Engineer: We start from a 69-residue minibinder against a BlaI/MecI/CopY family transcriptional regulator from Sphingomonadales.

The target sequence is MIHRLPRREREVAEIIYAKGEASADDICRALSDPLSNAAVRSMLQRIAAKGMIRRHKVGRKFLYSAVRPCRLAREAALRRISRDYFDGSLACAARALAEMMHRESTAPGIAAAIPRHDAVGGIARR

The starting binder is DELLERFNEFQIAFNELAELLIEEIAKENGLSEKEVEQLEDIADRIAMKFIKAFDKLYEKYEKEQEENQ

Predicted starting complex, target first:
Amino acid sequence: MIHRLPRREREVAEIIYAKGEASADDICRALSDPLSNAAVRSMLQRIAAKGMIRRHKVGRKFLYSAVRPCRLAREAALRRISRDYFDGSLACAARALAEMMHRESTAPGIAAAIPRHDAVGGIARR
Amino acid sequence: DELLERFNEFQIAFNELAELLIEEIAKENGLSEKEVEQLEDIADRIAMKFIKAFDKLYEKYEKEQEENQ
């Protein structure tokens, strides 16, 4: 996890971890401070964006479960994506991400730190 | 569901890549924790755009599966 979850998102993630898997309605019922189903689903999207949970379908509803891969499993997922979409080059994947980060940046100082070329050599050696 | 599983795997891979890239940027530039948080916020915005785009495609996919069944 690159950064800590906000408190309410952490509460939601902890419910999923404790149950193993949960629907949005399960989470709504488990929260001590109630939230609407829509608010819980928005939080689930944000937690998923951070790579902490995954979802699958049972019938017509989504169930969310914790992503608990060890470091090796996370690295394997990255290598597979790099193989399938970036010709096996982690450096190409990192350059693509750096380009996306430049487009999303609004702070000139931090944008200067994002590499614009093959300066992602440390990642490529991994 | 195969499409959903592929997207789950993509999200895991994206977040690992972002972690590695931000660590390298922070190392090479001597970034403070606050500056690292700014990079993390940028990566989170990108990931959210992917999720929103995927959800729209997944909704169409489900409709097509229902029509073909």

How does it sit?

Analyst: Every structure and outcome here is computed, not measured. The binder lays two helices against the target. Its L17, L21, L39 and I46 cover a hydrophobic helical surface that includes target L78, L97, M100 and M101. Binder L4, N8 and Y58 meet the target's strands around R55 and F62, and salt bridges dot the edges.

Engineer: Judge the A13V/E24S/E40L variant: does predicted binding drop?

Analyst: Yes, it drops, and the variant has no reliable placement. In the parent, binder A13 rests against target A77 and I81, binder E24 lies along target I123, and binder E40 has no consistent partner. Valine may crowd the alanine's site, but the substitutions can't be separated.

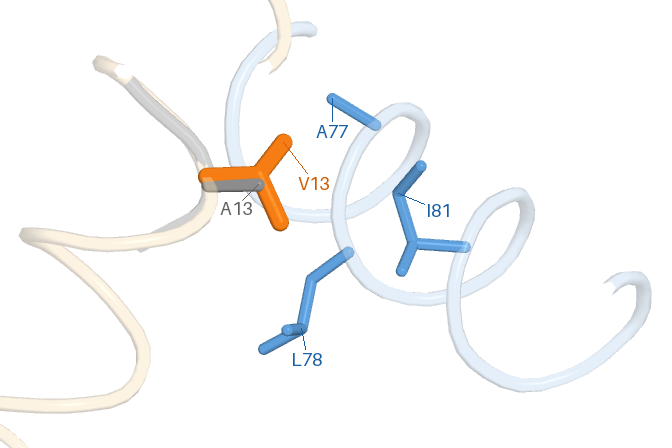
A13V beside target A77, L78 and I81, with the old side chain gray, the new one orange and target residues blue. Each close-up shows one of several predicted models, with close polar atoms joined by dashes; the text counts only contacts that most of the models share.

Engineer: If we make Q11K/E16R/E19L, do we lose predicted affinity?

Analyst: Yes, it falls sharply, and the docking becomes uncertain. Binder Q11 only grazes the target and E19 has no stable contact, while E16 pairs with target R74. Together the substitutions add considerable positive charge near a basic surface, a plausible but unproven cause.

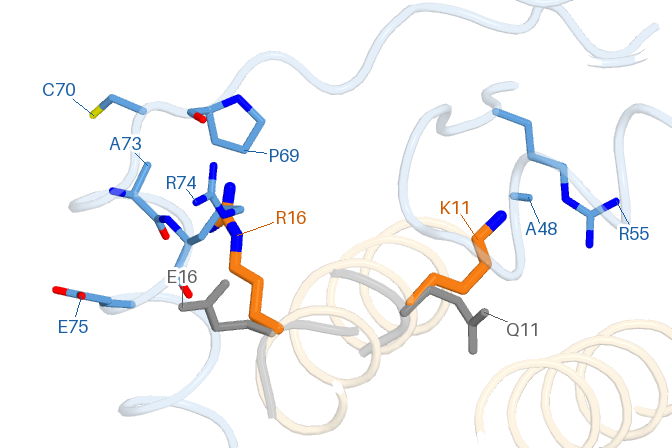
E16R and Q11K, laid onto the parent's pose, near target A48, R55, R74 and E75.

Engineer: So if I introduce F14K/L21V/L39S, does modelled binding go down?

Analyst: Yes, a long way, with no trustworthy pose. In the parent, binder F14 and L21 share target L97, and binder L39 covers target M101, I110 and I114. Making these side chains charged, shorter and polar, respectively, probably undermines the hydrophobic core, though their individual costs are unknown.

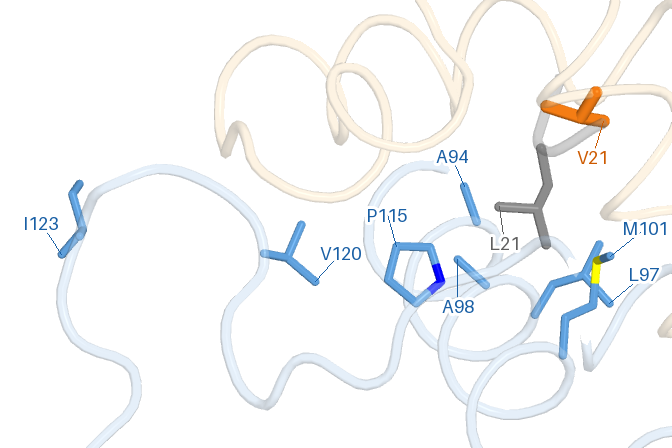
L21V among target L97, A98, M101 and I123.

Engineer: How does E5K/I22L/E35Y stack up against the parent on predicted binding?

Analyst: Behind it, and its position is unresolved. The parent's E5 pairs with target R54, its I22 touches target M101, and its E35 touches target I110. Lysine could repel that arginine, but either of the other substitutions could also contribute.

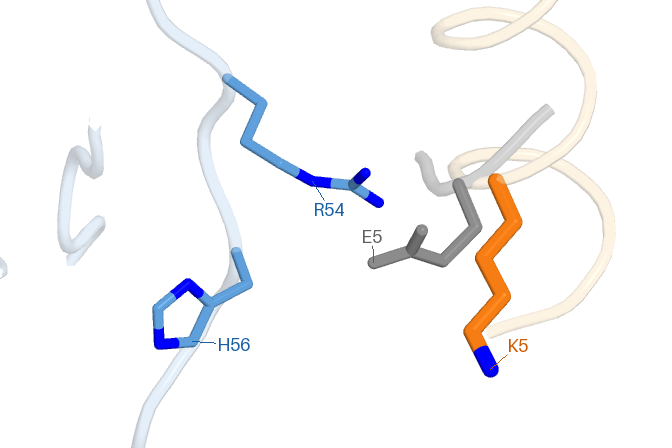
E5K, laid onto the parent's pose, near target R54 and H56.

Engineer: Does E16A hurt the binder's predicted binding?

Analyst: No, it helps, and this variant becomes the parent. Binder E16 has a salt bridge to target R74 and presses against L78, but also sits near the negative E75. Alanine just brushes R74 and L78. A few other contacts go too, including binder L20 with target I123. My inference is that a long, charged side chain costs more in this spot than its salt bridge earns.

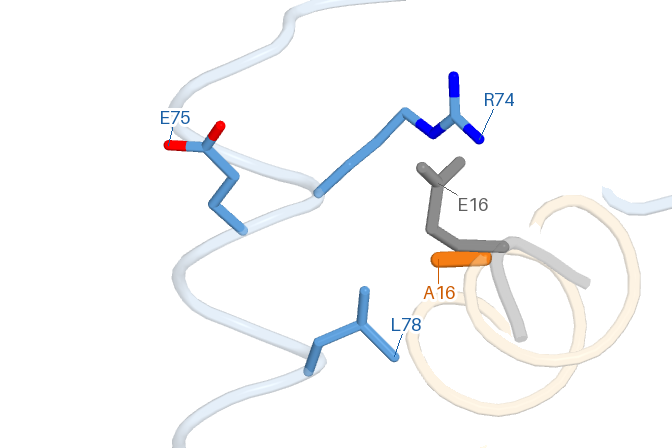
E16A beside target R74, E75 and L78.

Engineer: Judge the K52E variant: does computed binding drop?

Analyst: No, it holds steady, so we keep the parent. Lysine and glutamate at binder position 52 both only skim target Q45, which probably explains why reversing the charge matters so little. Binder D55 also loses its hydrogen bond to Q45 without evident cost.

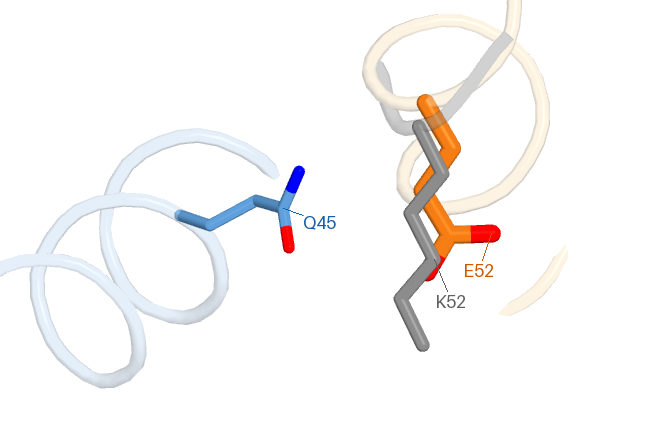
K52E beside target Q45.

Engineer: If we make Y58M, do we lose modelled affinity?

Analyst: Yes, affinity falls. Binder Y58 rests against target F62, whereas methionine leaves that ring and merely grazes target K57. Binder N15 regains a hydrogen bond to the backbone of target A49, but that apparently can't replace the broad contact between aromatic side chains.

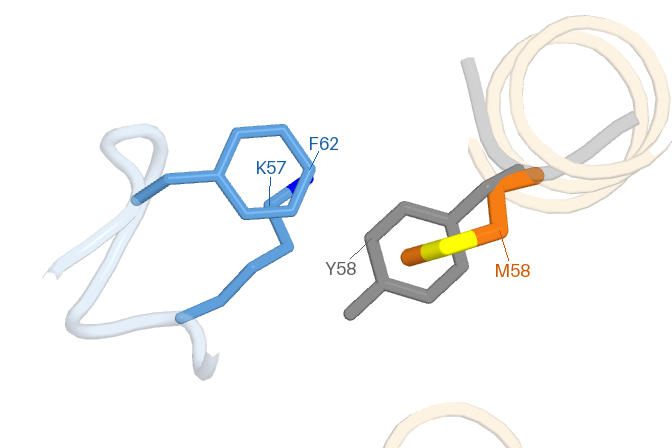
Y58M near target K57 and F62.

Engineer: So if I introduce A13G/D44T/K52E, does predicted binding go down?

Analyst: No, it goes up substantially, and all three substitutions enter the parent. Binder G13 only lightly touches target A77, L78 and I81. Binder T44 stays against target K50 but gives up the aspartate's salt bridges to K50 and R4. Binder E52 still skims target Q45, and binder L20 recovers target I123.

K52E alone is neutral, which points toward the other substitutions or the combination. Glycine may let the helices settle closer, and threonine may be easier to bury than aspartate, but neither is isolated.

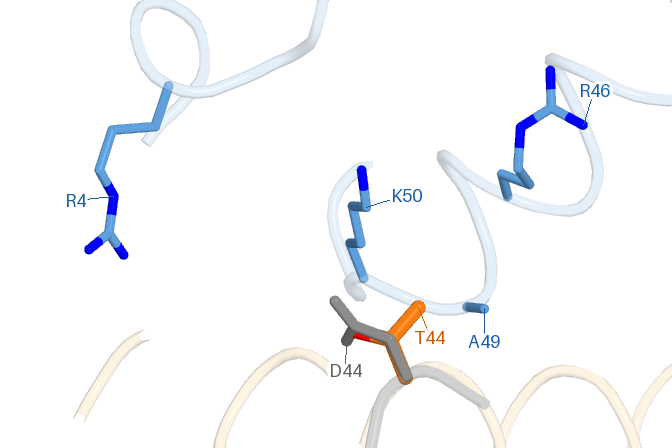
D44T among target R4, R46, A49 and K50.

Engineer: How does A47G stack up against the parent on computed binding?

Analyst: Roughly level, and it isn't kept. Removing the methyl group at binder position 47 loosens contact with target A49. Binder M48 shifts from target A49 toward Q45, and binder A16 meets target R74, so small rearrangements may offset the loss.

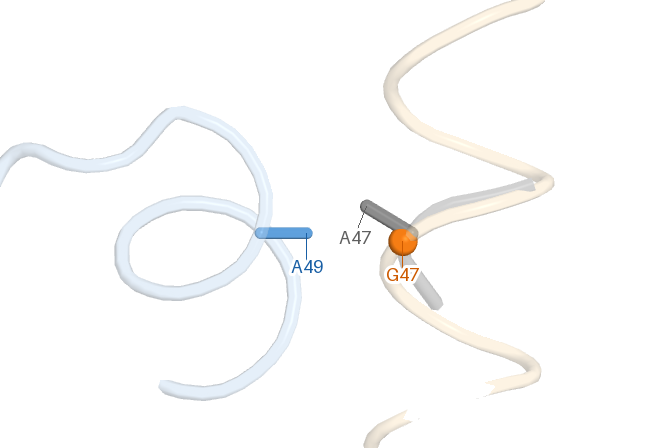
A47G beside target A49.

Engineer: Does L17Y/E24W/T44Q hurt predicted binding?

Analyst: Yes, badly. Binder L17 nestles among target L78, A93, A94 and L97. Tyrosine reaches target L90 and hydrogen-bonds to its backbone, but loses L97. Binder W24 adds target P115 to its contact with I123, Q44 keeps target K50, and binder L20 slips off target I123. The larger side chains may spoil a snug fit despite their new contacts, though I can't single one out.

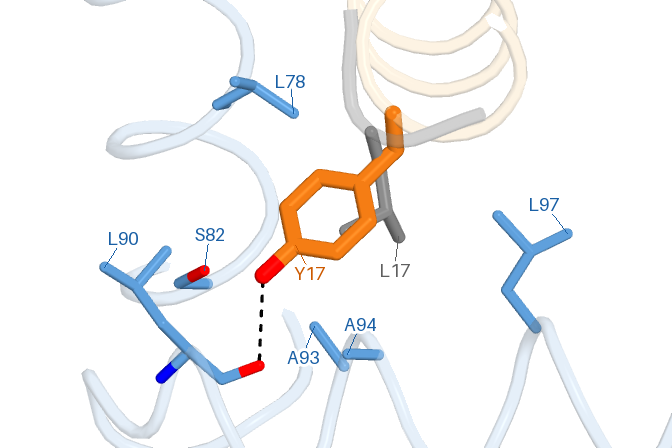
L17Y among target L78, L90, A93, A94 and L97.

Engineer: Judge the N8V/F14V/D55N variant: does modelled binding drop?

Analyst: Yes, steeply, and the pose shifts. Binder N8 lies against target R54 and hydrogen-bonds to the backbone of R55, and valine does neither. Binder N55 loses the aspartate's salt bridge to target R55, and V14 retains only a faint touch on target I81 and L97. Binder L4 also leaves target R55, H56 and F62. The grip on the strands seems to fail as the core loosens, with the blame unassigned.

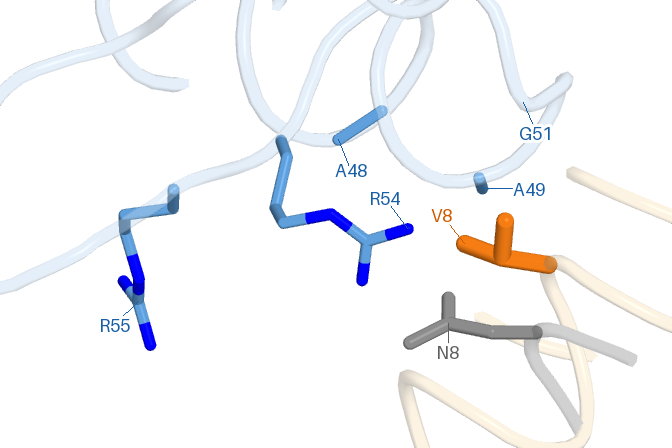
N8V near target A48, A49, G51, R54 and R55.

Engineer: If we make E35F/I46L/E52Y, do we lose predicted affinity?

Analyst: No, affinity is kept, and so is the existing parent. Binder L46 meets target M100, M101 and E104, as isoleucine does. Binder F35 adds target A113 to its contact with I110, while Y52 has no lasting partner. Elsewhere, binder N15 gains contacts and I12 loses some. Either the substitutions are each mild or their effects cancel.

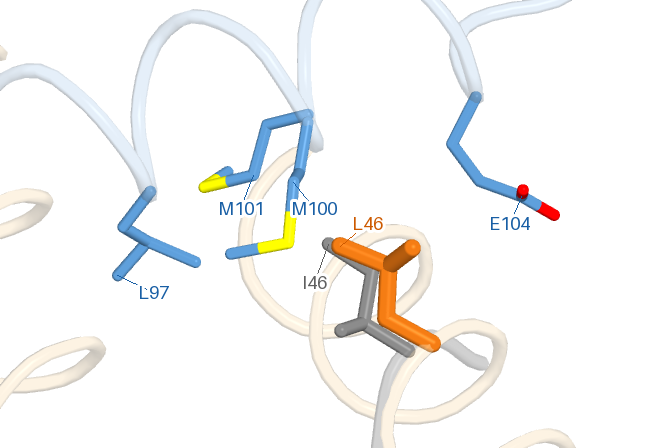
I46L beside target L97, M100, M101 and E104.

Engineer: So if I introduce Q11E, does computed binding go down?

Analyst: No, it holds steady, and the parent stands. Either side chain at binder position 11 makes only glancing contact with target A48. The added negative charge finds no salt bridge, which may be why it earns nothing.

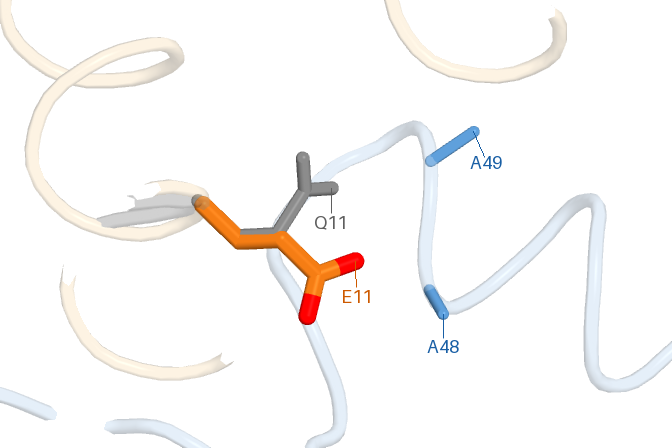
Q11E near target A48 and A49.

Engineer: How does F14Y stack up against the parent on predicted binding?

Analyst: Ahead of it, so Y14 is carried forward. Both rings at binder position 14 lie against target L97, and no hydrogen bond to the target appears for the hydroxyl. The contacts don't explain the gain. Tyrosine does preserve the aromatic bulk that lysine and valine lack, although those substitutions come mixed with others.

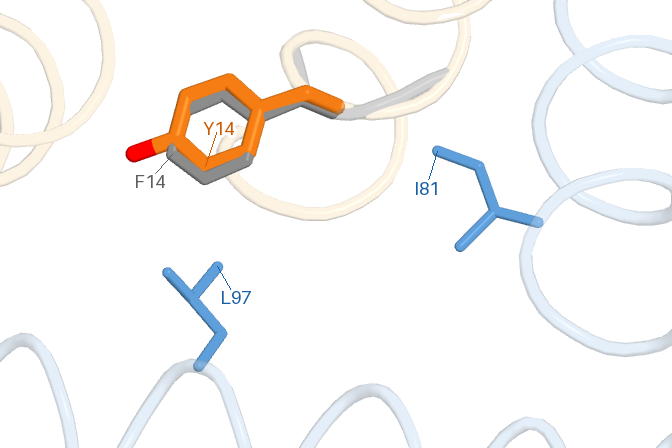
F14Y beside target I81 and L97.

Engineer: Does I12L hurt modelled binding?

Analyst: No, it is essentially unchanged, and I12 stays. Leucine keeps target P69 and A77 but gives up V67 and R74. Meanwhile binder F10, N15 and A16 pick up target Y85, G51 and L78, respectively. It looks like an even trade between similar hydrophobic side chains.

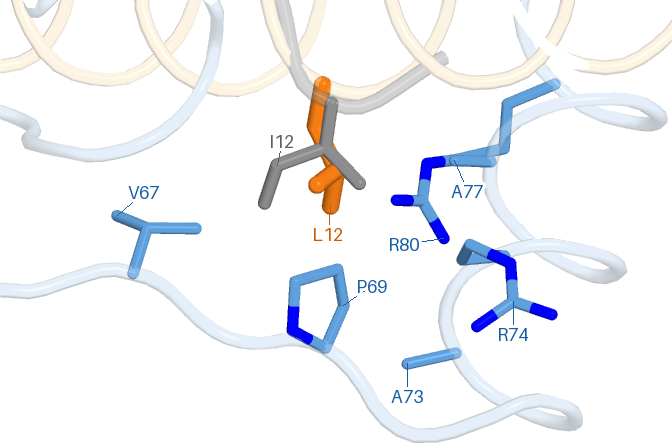
I12L among target V67, P69, R74 and A77.

Engineer: Judge the E5L variant: does predicted binding drop?

Analyst: No, it holds steady, leaving the parent in place. Binder E5 forms a salt bridge with target R54, while leucine makes no persistent contact. That bridge therefore seems dispensable. Any harm from lysine in the earlier E5K variant would more likely reflect repulsion than the missing bridge.

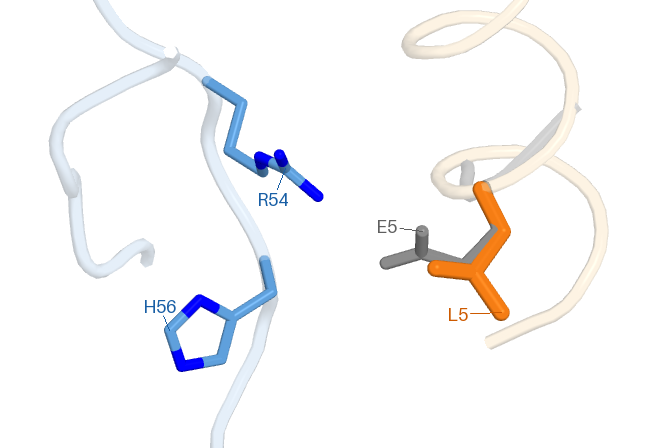
E5L near target R54 and H56.

Engineer: Which design comes out best overall?

Analyst: The one carrying A13G/F14Y/E16A/D44T/K52E. It is predicted to bind far better than the start, with a confidently modelled interface.

Its sequence is DELLERFNEFQIGYNALAELLIEEIAKENGLSEKEVEQLEDIATRIAMKFIEAFDKLYEKYEKEQEENQ

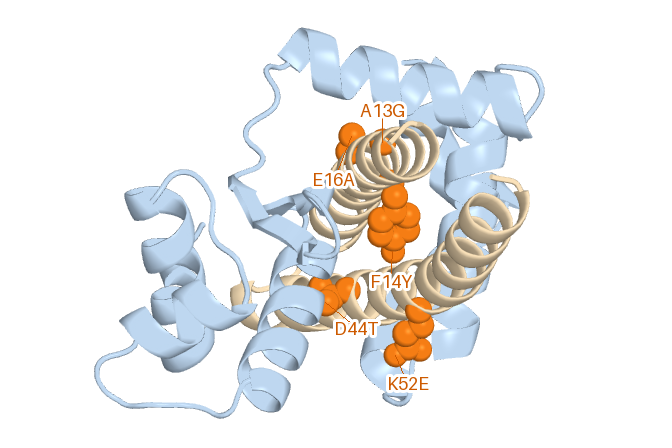
The final complex, with the target pale blue, the binder pale orange and side chains that differ from the start as orange spheres.

Engineer: What does this target want from a binder?

Analyst: The predictions favor a closely fitted hydrophobic core. Binder L17, L21, L39 and I46 supply aliphatic side chains to the surface running from target L78 through L97 and M101 to I114. Binder position 14 does best with tyrosine against target L97.

At the target's strands, they favor an aromatic at binder position 58 against F62. They also support keeping binder N8 and D55, which engage target R55, and L4 beside them, though that evidence comes from combined substitutions.

Near target R74, L78 and A77, small binder residues fare best: alanine at 16 and, less certainly, glycine at 13. Threonine at binder position 44, against target K50, shares that uncertainty. Binder positions 5, 11, 12, 47 and 52 tolerate the single substitutions made there.

The predictions argue against making the core polar or much bulkier, and against piling positive charge near the target's arginines, though both warnings rest on combined substitutions. They also give little reason to chase salt bridges for their own sake: here, fit appears to matter more.